Designing a minibinder against a DUF4240 protein

The target is a DUF4240 domain-containing protein from Micrococcales, and the sequence used may be a single domain of it. The site is a mostly helical surface where acidic side chains lie among aromatic and aliphatic ones.

Target sequence: MDRDRMCEIVDGVRARGGGDVDRMAVELFDTLCGLGADEVVAFHRECGRQHRRMFVHPLWCAGDFAIGPLGDDLFADLRTHLLFRGLEVVDEVLADLDALAGYLPADLDEVCLAHELAAAAPDAYQYLTGVDLYEAYPRLAASDLPDGHPLGAVLDPVRYAEVLPRLARWRRRRTPSGSRRHGGF

Starting binder, 91 residues: MSLEELEEIYRFLATAIERITFVINVISEGIKNLEEAYEETGDEKYKEEIEVLEEIRDELMEVLKELLRALRKVSLEIRKMKFRERRRERR

Predicted structure:
């Protein structure tokens, strides 16, 4: 599966889901169930490639700044969230981290719910074949869990607001009272 | 509903999915065997049996699809509760 075909699937799912993660998860599952099993595996692998592209320290740091400390799971959810906003969004944010401010949801629960989009391909494979995807492909990793260490430089937390001014403004407007960390973050 | 109750429902759905998947695979093997018997004998009774099993399998595949959808909804609720619990603990 190439980038253009993945874009078509992602864009179609977002259009039919209206940007709602719950509806998009259903739309993605139904769309993948209409493909061949090999196409579902190829889609899963392409998602993994995009997750590896986003598995970089600068993005993780920007996420930490915007949302608070991200563990591996919530960072995976953020990457999935960006992916299903569109591959052009992924490209934009990787080229300019401050652009993340334009793609964070008002309700941060939507970020953690994005995880369920990563489940669509394994579910569709099981529907199409009756076999667990990871039993059929024992070396295939979950698309949202890259191996190894993130690439790129760790951003200096003291300078976050200086280097990410749009994200800083977004954070001030969106942070609930009493749950926010203070200081150089 | 509590996080513990939702996690229990998740486990029940996952078990049901596993069992339905196993039954679907058994039926698929049965159909394959009947197709071979039809090819060997030409006996039309095998085609009738295949049609019945195919209908049953189709119905079970629709149940499997709905169980997978239900599992996703329960999983989404579990993740919402875990994320909100983390925010409360950090106050």
């Amino acid at each position: 599966m190439d980038r253009d075909r993945m874009c078509e699937i992602v864009d179609g799912v977002r259009a039919r889901g209206g940007g709602d993660v719950d509806r998009m998860a259903v739309e993605l599952f139904d769309t993948l169930c209409g493909l061949g099993a090999d196409e579902v595996v190829a889609f899963h692998r392409e998602c993994g490639r995009q997750h590896r592209r986003m598995f970089v320290h600068p993005l993780w740091c920007a996420g930490d700044f915007a949302i608070g400390p991200l563990g591996d799971d919530l960072f995976a959810d953020l990457r999935t969230h960006l992916l299903f906003r569109g591959l052009e969004v992924v490209d934009e944010v990787l080229a300019d981290l401050d652009a993340l401010a334009g793609y964070l949801p008002a309700d941060l629960d939507e970020v953690c719910l994005a995880h369920e989009l990563a489940a669509a391909a394994p579910d569709a494979y099981q529907y199409l074949t009756g076999v667990d995807l990871y039993e059929a492909y024992p070396r295939l990793a979950a698309s949202d869990l890259p191996d190894g260490h993130p690439l790129g430089a760790v951003l200096d937390p003291v300078r976050y607001a200086e280097v990410l001014p749009r994200l800083a403004r977004w954070r001030r407007r969106r942070t609930p009272s009493g749950s926010r960390r203070h200081g150089g973050f | 509903m509590s996080l513990e109750e939702l996690e229990e429902i998740y486990r029940f759905l996952a078990t049901a999915i596993e069992r339905i998947t196993f039954v679907i695979n058994v039926i698929s093997e049965g159909i394959k065997n009947l197709e071979e018997a039809y090819e060997e004998t030409g006996d039309e009774k095998y085609k009738e049996e295949i049609e019945v099993l195919e209908e049953i399998r189709d119905e079970l595949m629709e149940v499997l699809k709905e169980l997978l959808r239900a599992l996703r909804k329960v999983s989404l609720e579990i993740r919402k509760m875990k994320f909100r619990e983390r925010r409360r603990e950090r106050r």

All structures and outcomes here are computed predictions, and none rests on a binding measurement.

At the start, the binder's second helix supplies most of the interface. Its Lys65 and Leu68 rest on target Phe29, while its Arg69, Arg72 and Arg79 form salt bridges with the target. From the first helix, binder Thr21 and Asn25 reach the region around target Gln126 and Gly130. Each candidate makes substitutions in the current lead, the best binder so far, and is compared with it. Substitutions come in pairs, so an outcome belongs to both together.

1. Changing isoleucine 9 to leucine and methionine 61 to glutamine is favored by the calculation. Binder position 9, in the first helix, has no lasting target contact in either form. In the second helix, Met61 lies against target Tyr127, whereas Gln61 only grazes target Tyr127 and Leu128. The contacts do not explain the gain. Both substitutions are carried forward.

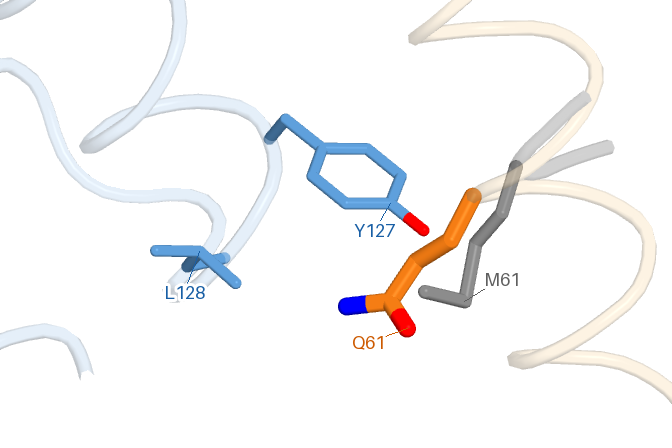
Methionine 61 to glutamine, with the old side chain in gray, the new one in orange, and target Tyr127 and Leu128 in blue. Dashes in these pictures mark polar contacts in a single prediction; the text follows the consensus of the predictions, so the two can differ.

2. Alanine 16 to glutamate with lysine 65 to leucine is predicted to diminish binding. Binder position 16 stays off the interface. Leu65 keeps the lysine's contact with target Phe29 but loses Cys33 and Tyr127, perhaps for lack of reach. The binder shifts, and its Arg69 gives up a salt bridge to target Asp30. The current lead stands.

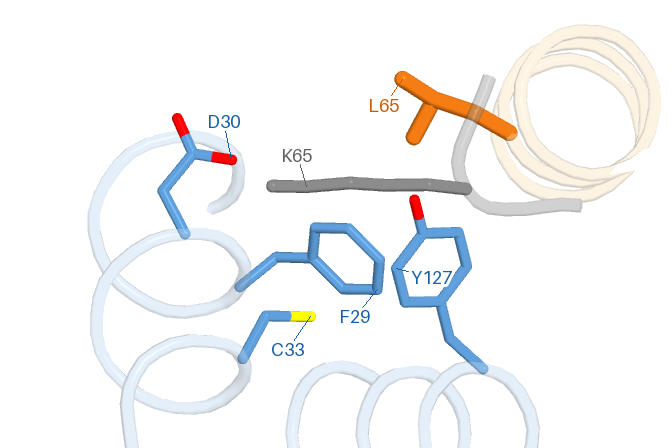
Lysine 65 to leucine, beside target Phe29, Asp30, Cys33 and Tyr127.

3. Leucine 76 to proline plus arginine 91 to glutamate is disfavored by the calculation. Binder Pro76 still meets target Asp22 and Glu116 but no longer Leu113, while the binder's terminal residue makes no stable contact either way. Proline lacks the backbone hydrogen that helical hydrogen bonding needs, so it may also strain the second helix. Neither substitution is kept.

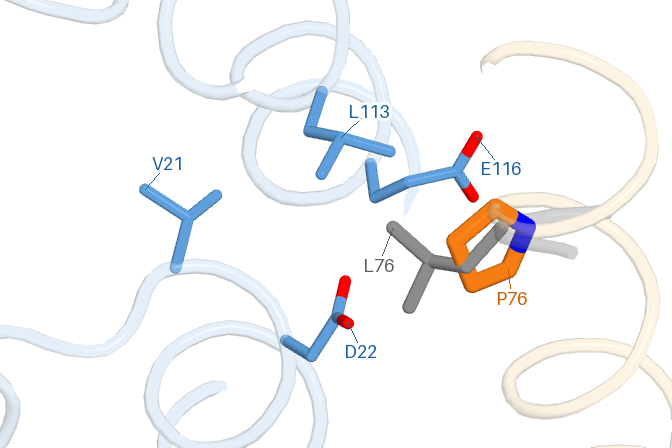
Leucine 76 to proline, near target Asp22, Leu113 and Glu116.

4. Arginine 79 to histidine and arginine 87 to lysine leave predicted binding about the same. Binder His79 replaces a salt bridge to target Asp77 with a hydrogen bond and stays against target His115. Binder Lys87 preserves the salt bridge to target Asp109. Keeping these polar partners may be why the pair is tolerated despite a shift in pose. The current lead is retained.

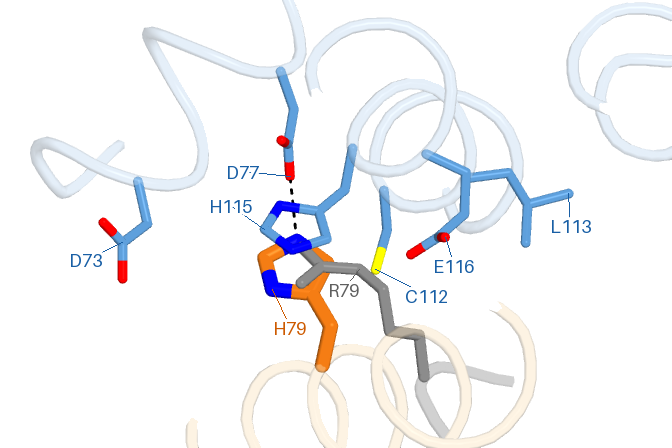
Arginine 79 to histidine, among target Asp73, Asp77, Cys112 and His115.

5. With leucine 64 to proline and arginine 79 to phenylalanine, the candidate is strongly disfavored by the calculation. Binder Leu64 only brushes target Gln126 and Tyr127, while binder Arg79 pairs with target Asp77. The variant cannot be placed reliably, so its contacts are unknown. A proline within the helix, a nonpolar ring facing an acid, or both could be responsible. The pair is dropped.

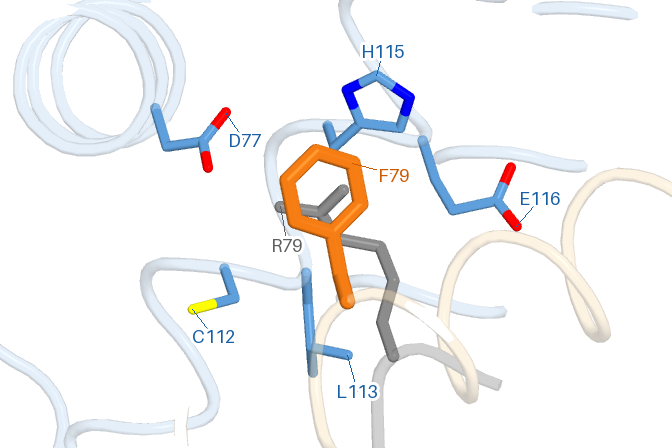
Arginine 79 to phenylalanine, with target Asp77, Cys112, His115 and Glu116.

6. Threonine 21 to serine together with arginine 86 to glutamine is predicted to boost binding. Binder Ser21, a methyl group smaller, keeps the hydrogen bond to target Gln126 and the contact with Gly130. Binder Gln86 hydrogen-bonds to the backbone of target Pro69, where the arginine had no regular partner. The binder also moves, bringing its Ile17 and Leu68 against target Gln126. The new bond and the new seating may both help, and this candidate becomes the current lead.

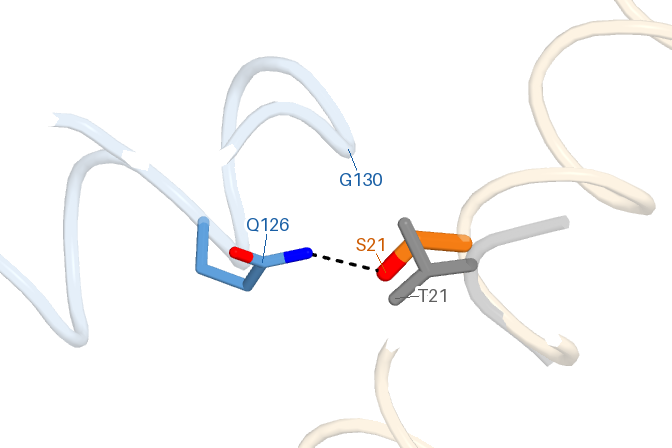
Threonine 21 to serine, next to target Gln126 and Gly130.

7. Arginine 72 to asparagine with arginine 79 to serine is predicted to diminish binding sharply. In the current lead, binder Arg72 forms a salt bridge with target Asp123, and binder Arg79 does so with target Asp73 and Asp77. No trustworthy arrangement emerges for the variant, which is discarded. Short, neutral side chains probably lack the reach and charge that this acidic stretch suits.

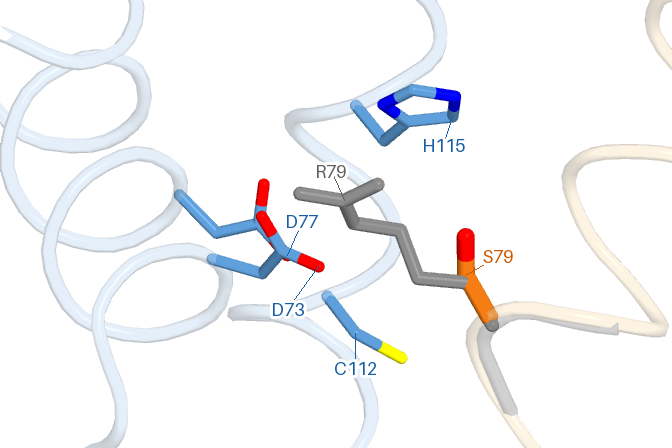
Arginine 79 to serine, with the variant laid onto the earlier design's pose near target Asp73, Asp77 and His115.

8. The pairing of serine 21 to asparagine and asparagine 25 to histidine is heavily disfavored by the calculation. Binder Asn21 still touches target Gln126 and Gly130 but loses the hydrogen bond to Gln126. Binder His25 gives up the bond to the backbone of target Thr129 and finds no replacement. The first helix seems to lose its polar anchoring, and the current lead stays.

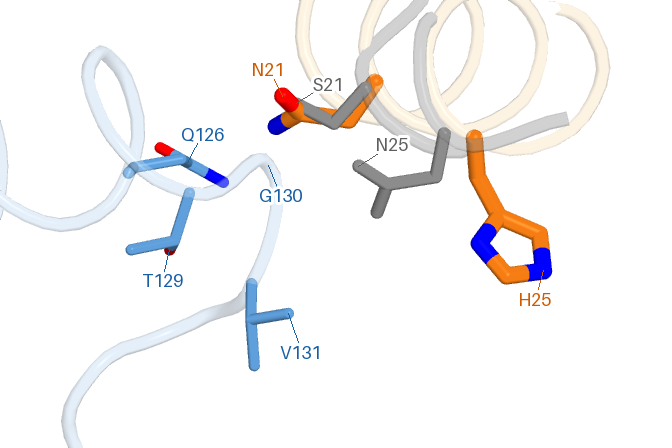
Serine 21 to asparagine and asparagine 25 to histidine, by target Gln126, Thr129, Gly130 and Val131.

9. Changing leucine 68 to glycine and arginine 69 to methionine is predicted to diminish binding greatly. Beforehand, binder Leu68 sits against target Asp123, Gln126 and Tyr127, and binder Arg69 pairs with target Asp30. Afterward, the binder's position is too uncertain to read contacts. Glycine removes packing and tends to loosen helices, while methionine removes a charge, and this candidate cannot separate those effects. It is set aside.

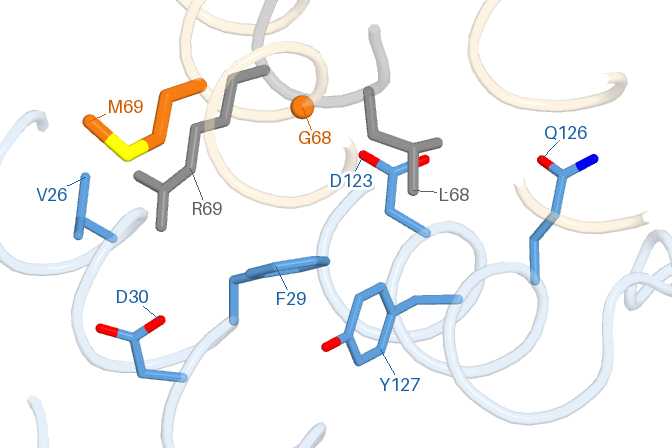
Leucine 68 to glycine and arginine 69 to methionine, with target Phe29, Asp30, Asp123, Gln126 and Tyr127.

10. Leucine 68 to tyrosine plus lysine 80 to tryptophan is strongly disfavored by the calculation. Binder Tyr68 trades target Gln126 for Phe29. Binder Trp80 reaches target Asp109, Arg180 and His182, where the lysine only skimmed Cys112 and Leu113. The binder shifts, and its Ser21 loses target Gln126 and Gly130, suggesting that the bulky rings win local contacts at the first helix's expense. Neither is kept.

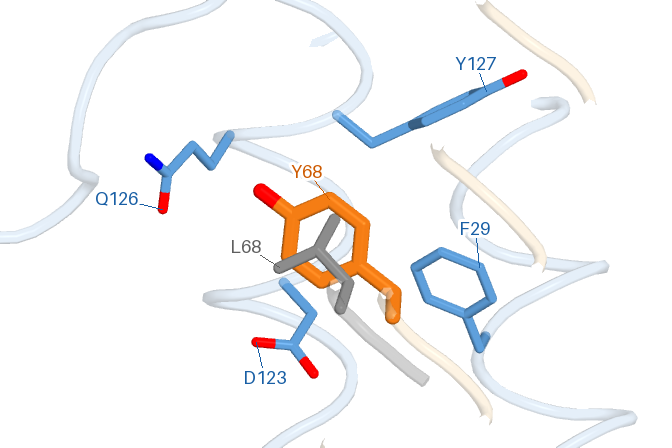
Leucine 68 to tyrosine, among target Phe29, Asp123, Gln126 and Tyr127.

11. Lysine 65 to methionine with leucine 76 to isoleucine is predicted to diminish binding. Binder Met65 retains target Phe29 and Tyr127, though without the lysine's charge. Binder Ile76 keeps target Leu113 and Glu116 but loses Cys112, and binder Gln86 no longer bonds to target Pro69. These small losses may add up. The current lead is unchanged.

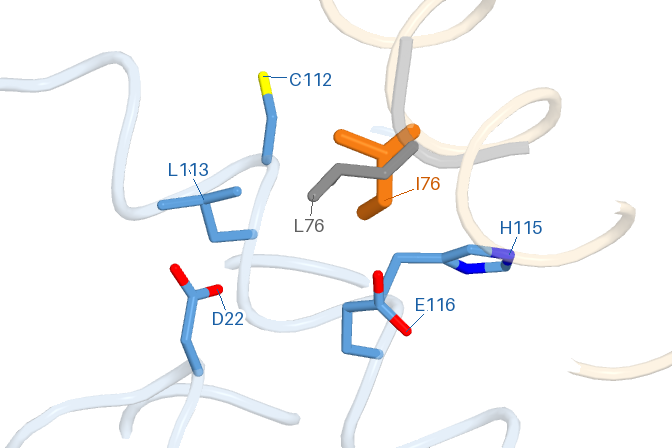
Leucine 76 to isoleucine, near target Cys112, Leu113 and Glu116.

12. A candidate carrying leucine 68 to valine and phenylalanine 83 to leucine is disfavored by the calculation. Binder Val68 exchanges target Gln126 for Phe29. The binder's Phe83 ring spans target Ile67, Leu74, Leu108 and Cys112, while leucine reaches only Leu74 and Cys112. Poorer coverage of this hydrophobic patch is a plausible cause, as is the lost bond from binder Ser21 to target Gln126. The pair goes no further.

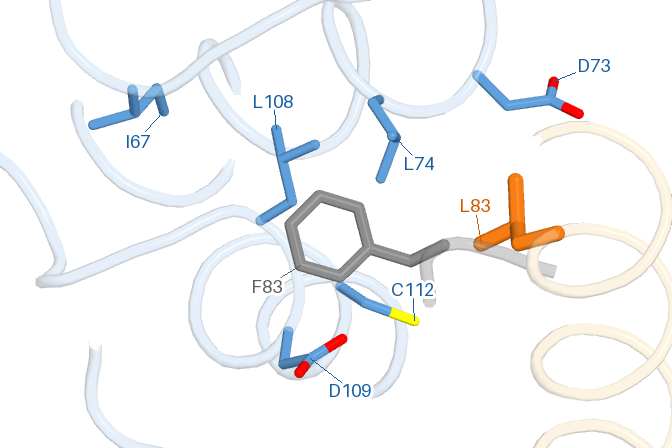
Phenylalanine 83 to leucine, with target Ile67, Leu74, Leu108 and Cys112.

13. Serine 21 to lysine and lysine 80 to glutamate are predicted to diminish binding severely. Binder Lys21 swaps the hydrogen bond to target Gln126 for a salt bridge to Asp123, and binder position 80, hardly engaged before, pairs with target Arg23. The pose changes, separating binder Leu68 from target Gln126 and binder Arg72 from target Ala119. The new charge pairs may draw the binder into a poorer fit. Both substitutions are dropped.

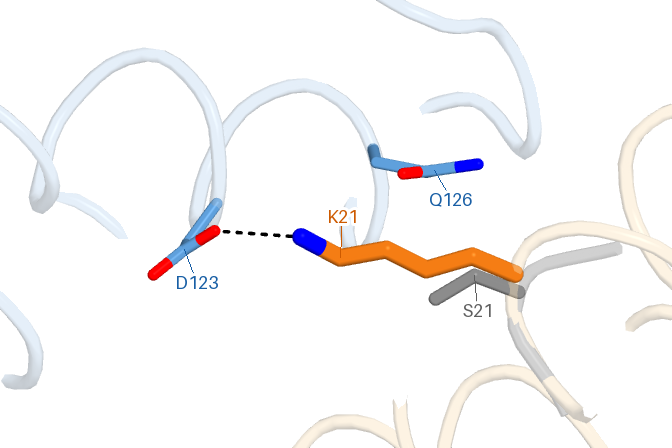
Serine 21 to lysine, with the old binder laid onto the new pose beside target Asp123 and Gln126.

14. Asparagine 25 to tyrosine plus serine 75 to threonine is strongly favored by the calculation. Binder Tyr25 exchanges a hydrogen bond to the backbone of target Thr129 for packing against Gly130 and Val131. Binder Thr75 loses the serine's bond to target His115 and scarcely meets it. Meanwhile, binder Ile24 settles on target Gly130 and binder Gln61 on target Tyr127. A broad ring lying on the glycine-containing loop is a likely contributor, though it is not tested alone. This candidate becomes the current lead.

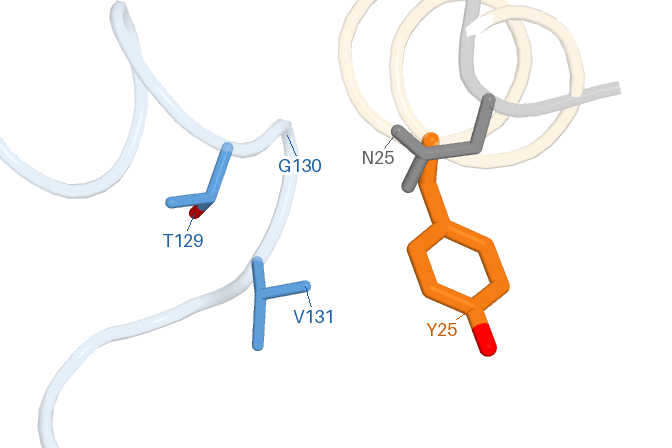
Asparagine 25 to tyrosine, beside target Thr129, Gly130 and Val131.

15. Arginine 69 to methionine with arginine 84 to isoleucine makes little difference to predicted binding. Their respective salt bridges to target Asp30 and Asp109 vanish, while binder Lys73 pairs with target Asp22 and Glu116, possibly compensating. This tolerance of Met69 points toward binder Gly68 as the main problem in candidate 9, although the backgrounds differ. The current lead stands.

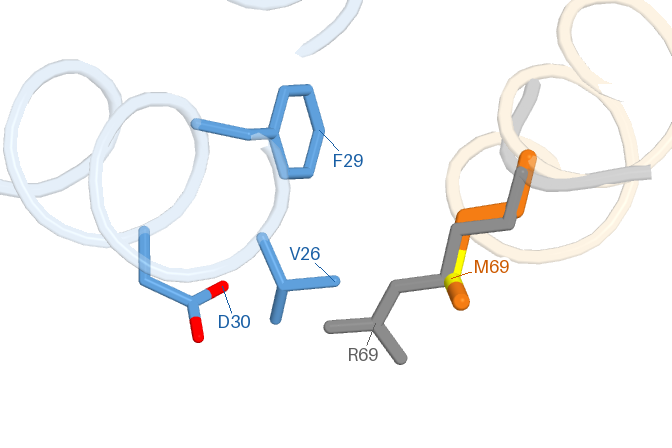
Arginine 69 to methionine, near target Val26, Phe29 and Asp30.

16. Changing glutamine 61 to methionine and arginine 87 to histidine is predicted to diminish binding greatly. Binder Met61 still lies on target Tyr127, but its side chain cannot donate glutamine's hydrogen bond to that backbone. Binder His87 leaves target Asp109 for Gly68 and Pro69. The binder moves, parting its Ile24 from target Gly130 and its Tyr25 from Val131, which may account for much of the loss. Neither substitution is kept.

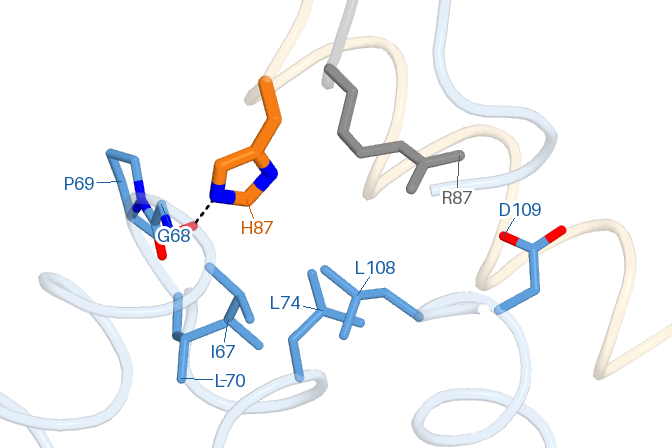
Arginine 87 to histidine, with target Gly68, Pro69 and Asp109.

17. Glutamate 62 to aspartate and leucine 68 to methionine are roughly neutral in the calculation. Binder position 62 loses only a faint touch on target Tyr127. Binder Met68 keeps target Asp123 and adds Phe29 and Gln126. Flexible and close to leucine in size, methionine appears to be an adequate stand-in, but the extra contacts bring no clear gain. The current lead remains.

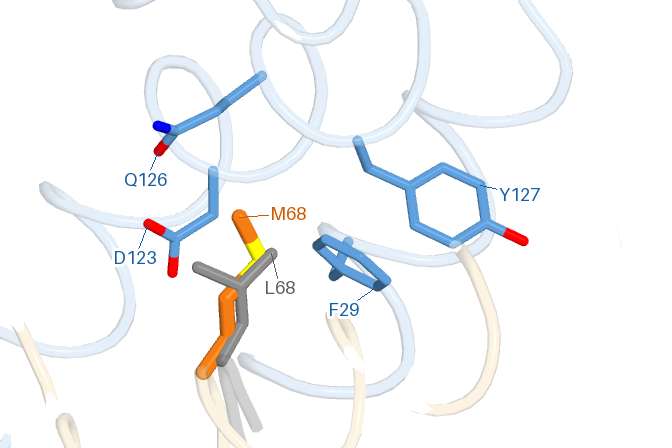
Leucine 68 to methionine, among target Phe29, Asp123, Gln126 and Tyr127.

18. Leucine 60 to phenylalanine with leucine 76 to valine is predicted to boost binding. Binder position 60 has no persistent target contact, so any effect there is probably indirect. Binder Val76 retains target Leu113 and Glu116 and adds Cys112 and His115, while binder Arg72 and Thr75 also close on target His115. Valine may let the helix sit nearer than leucine or isoleucine does, without proline's backbone penalty. Both substitutions are kept.

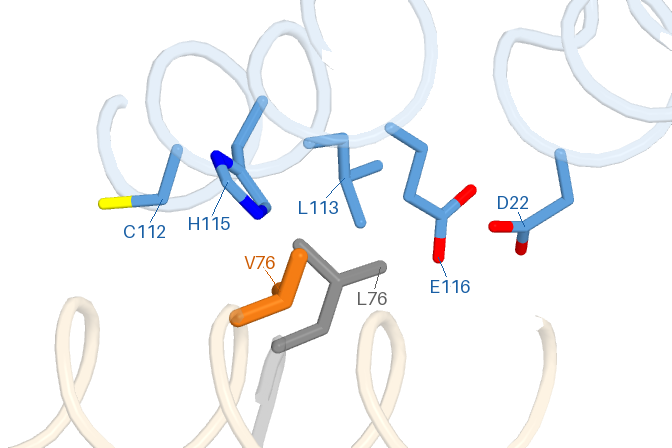
Leucine 76 to valine, near target Cys112, Leu113, His115 and Glu116.

Candidate 18 is the best design overall and combines the substitutions of candidates 1, 6, 14 and 18. The calculation strongly favors it over the start and predicts its interface with confidence.

Final binder: MSLEELEELYRFLATAIERISFVIYVISEGIKNLEEAYEETGDEKYKEEIEVLEEIRDEFQEVLKELLRALRKVTVEIRKMKFREQRRERR

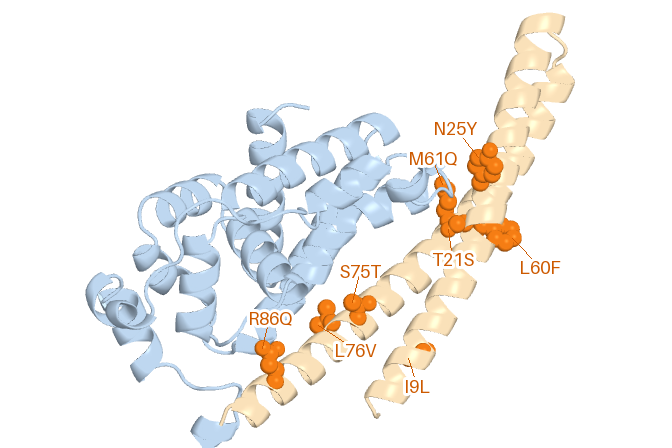
The whole final complex, with the target in pale blue, the binder in pale orange and the side chains that differ from the start as orange spheres.

At the center of the site, the predictions favor long, positive side chains: binder Arg72 facing target Asp123, and binder Arg79 facing target Asp73 and Asp77, with histidine tolerated at 79. Between them, they favor a compact valine at binder position 76. On either side, they prefer a medium nonpolar residue, leucine or methionine, at binder position 68 and an aromatic ring at 83 over target Leu74 and Leu108.

Toward the edges, the predictions favor a small hydroxyl at binder position 21 for target Gln126, and tyrosine at 25 for target Gly130 and Val131. Glutamines at binder positions 61 and 86 bond to the target's backbone, and binder Lys65 combines aromatic contacts with a salt bridge to target Asp30. The salt bridges from binder Arg69 and Arg84 appear more dispensable.

Bearing in mind that all the evidence comes from pairs, the predictions argue against proline or glycine in the binder's second helix, removing both central arginines, larger side chains at 21, nonpolar replacements at 65, and tryptophan or glutamate at 80. They favor new contacts that leave both helices seated on the target.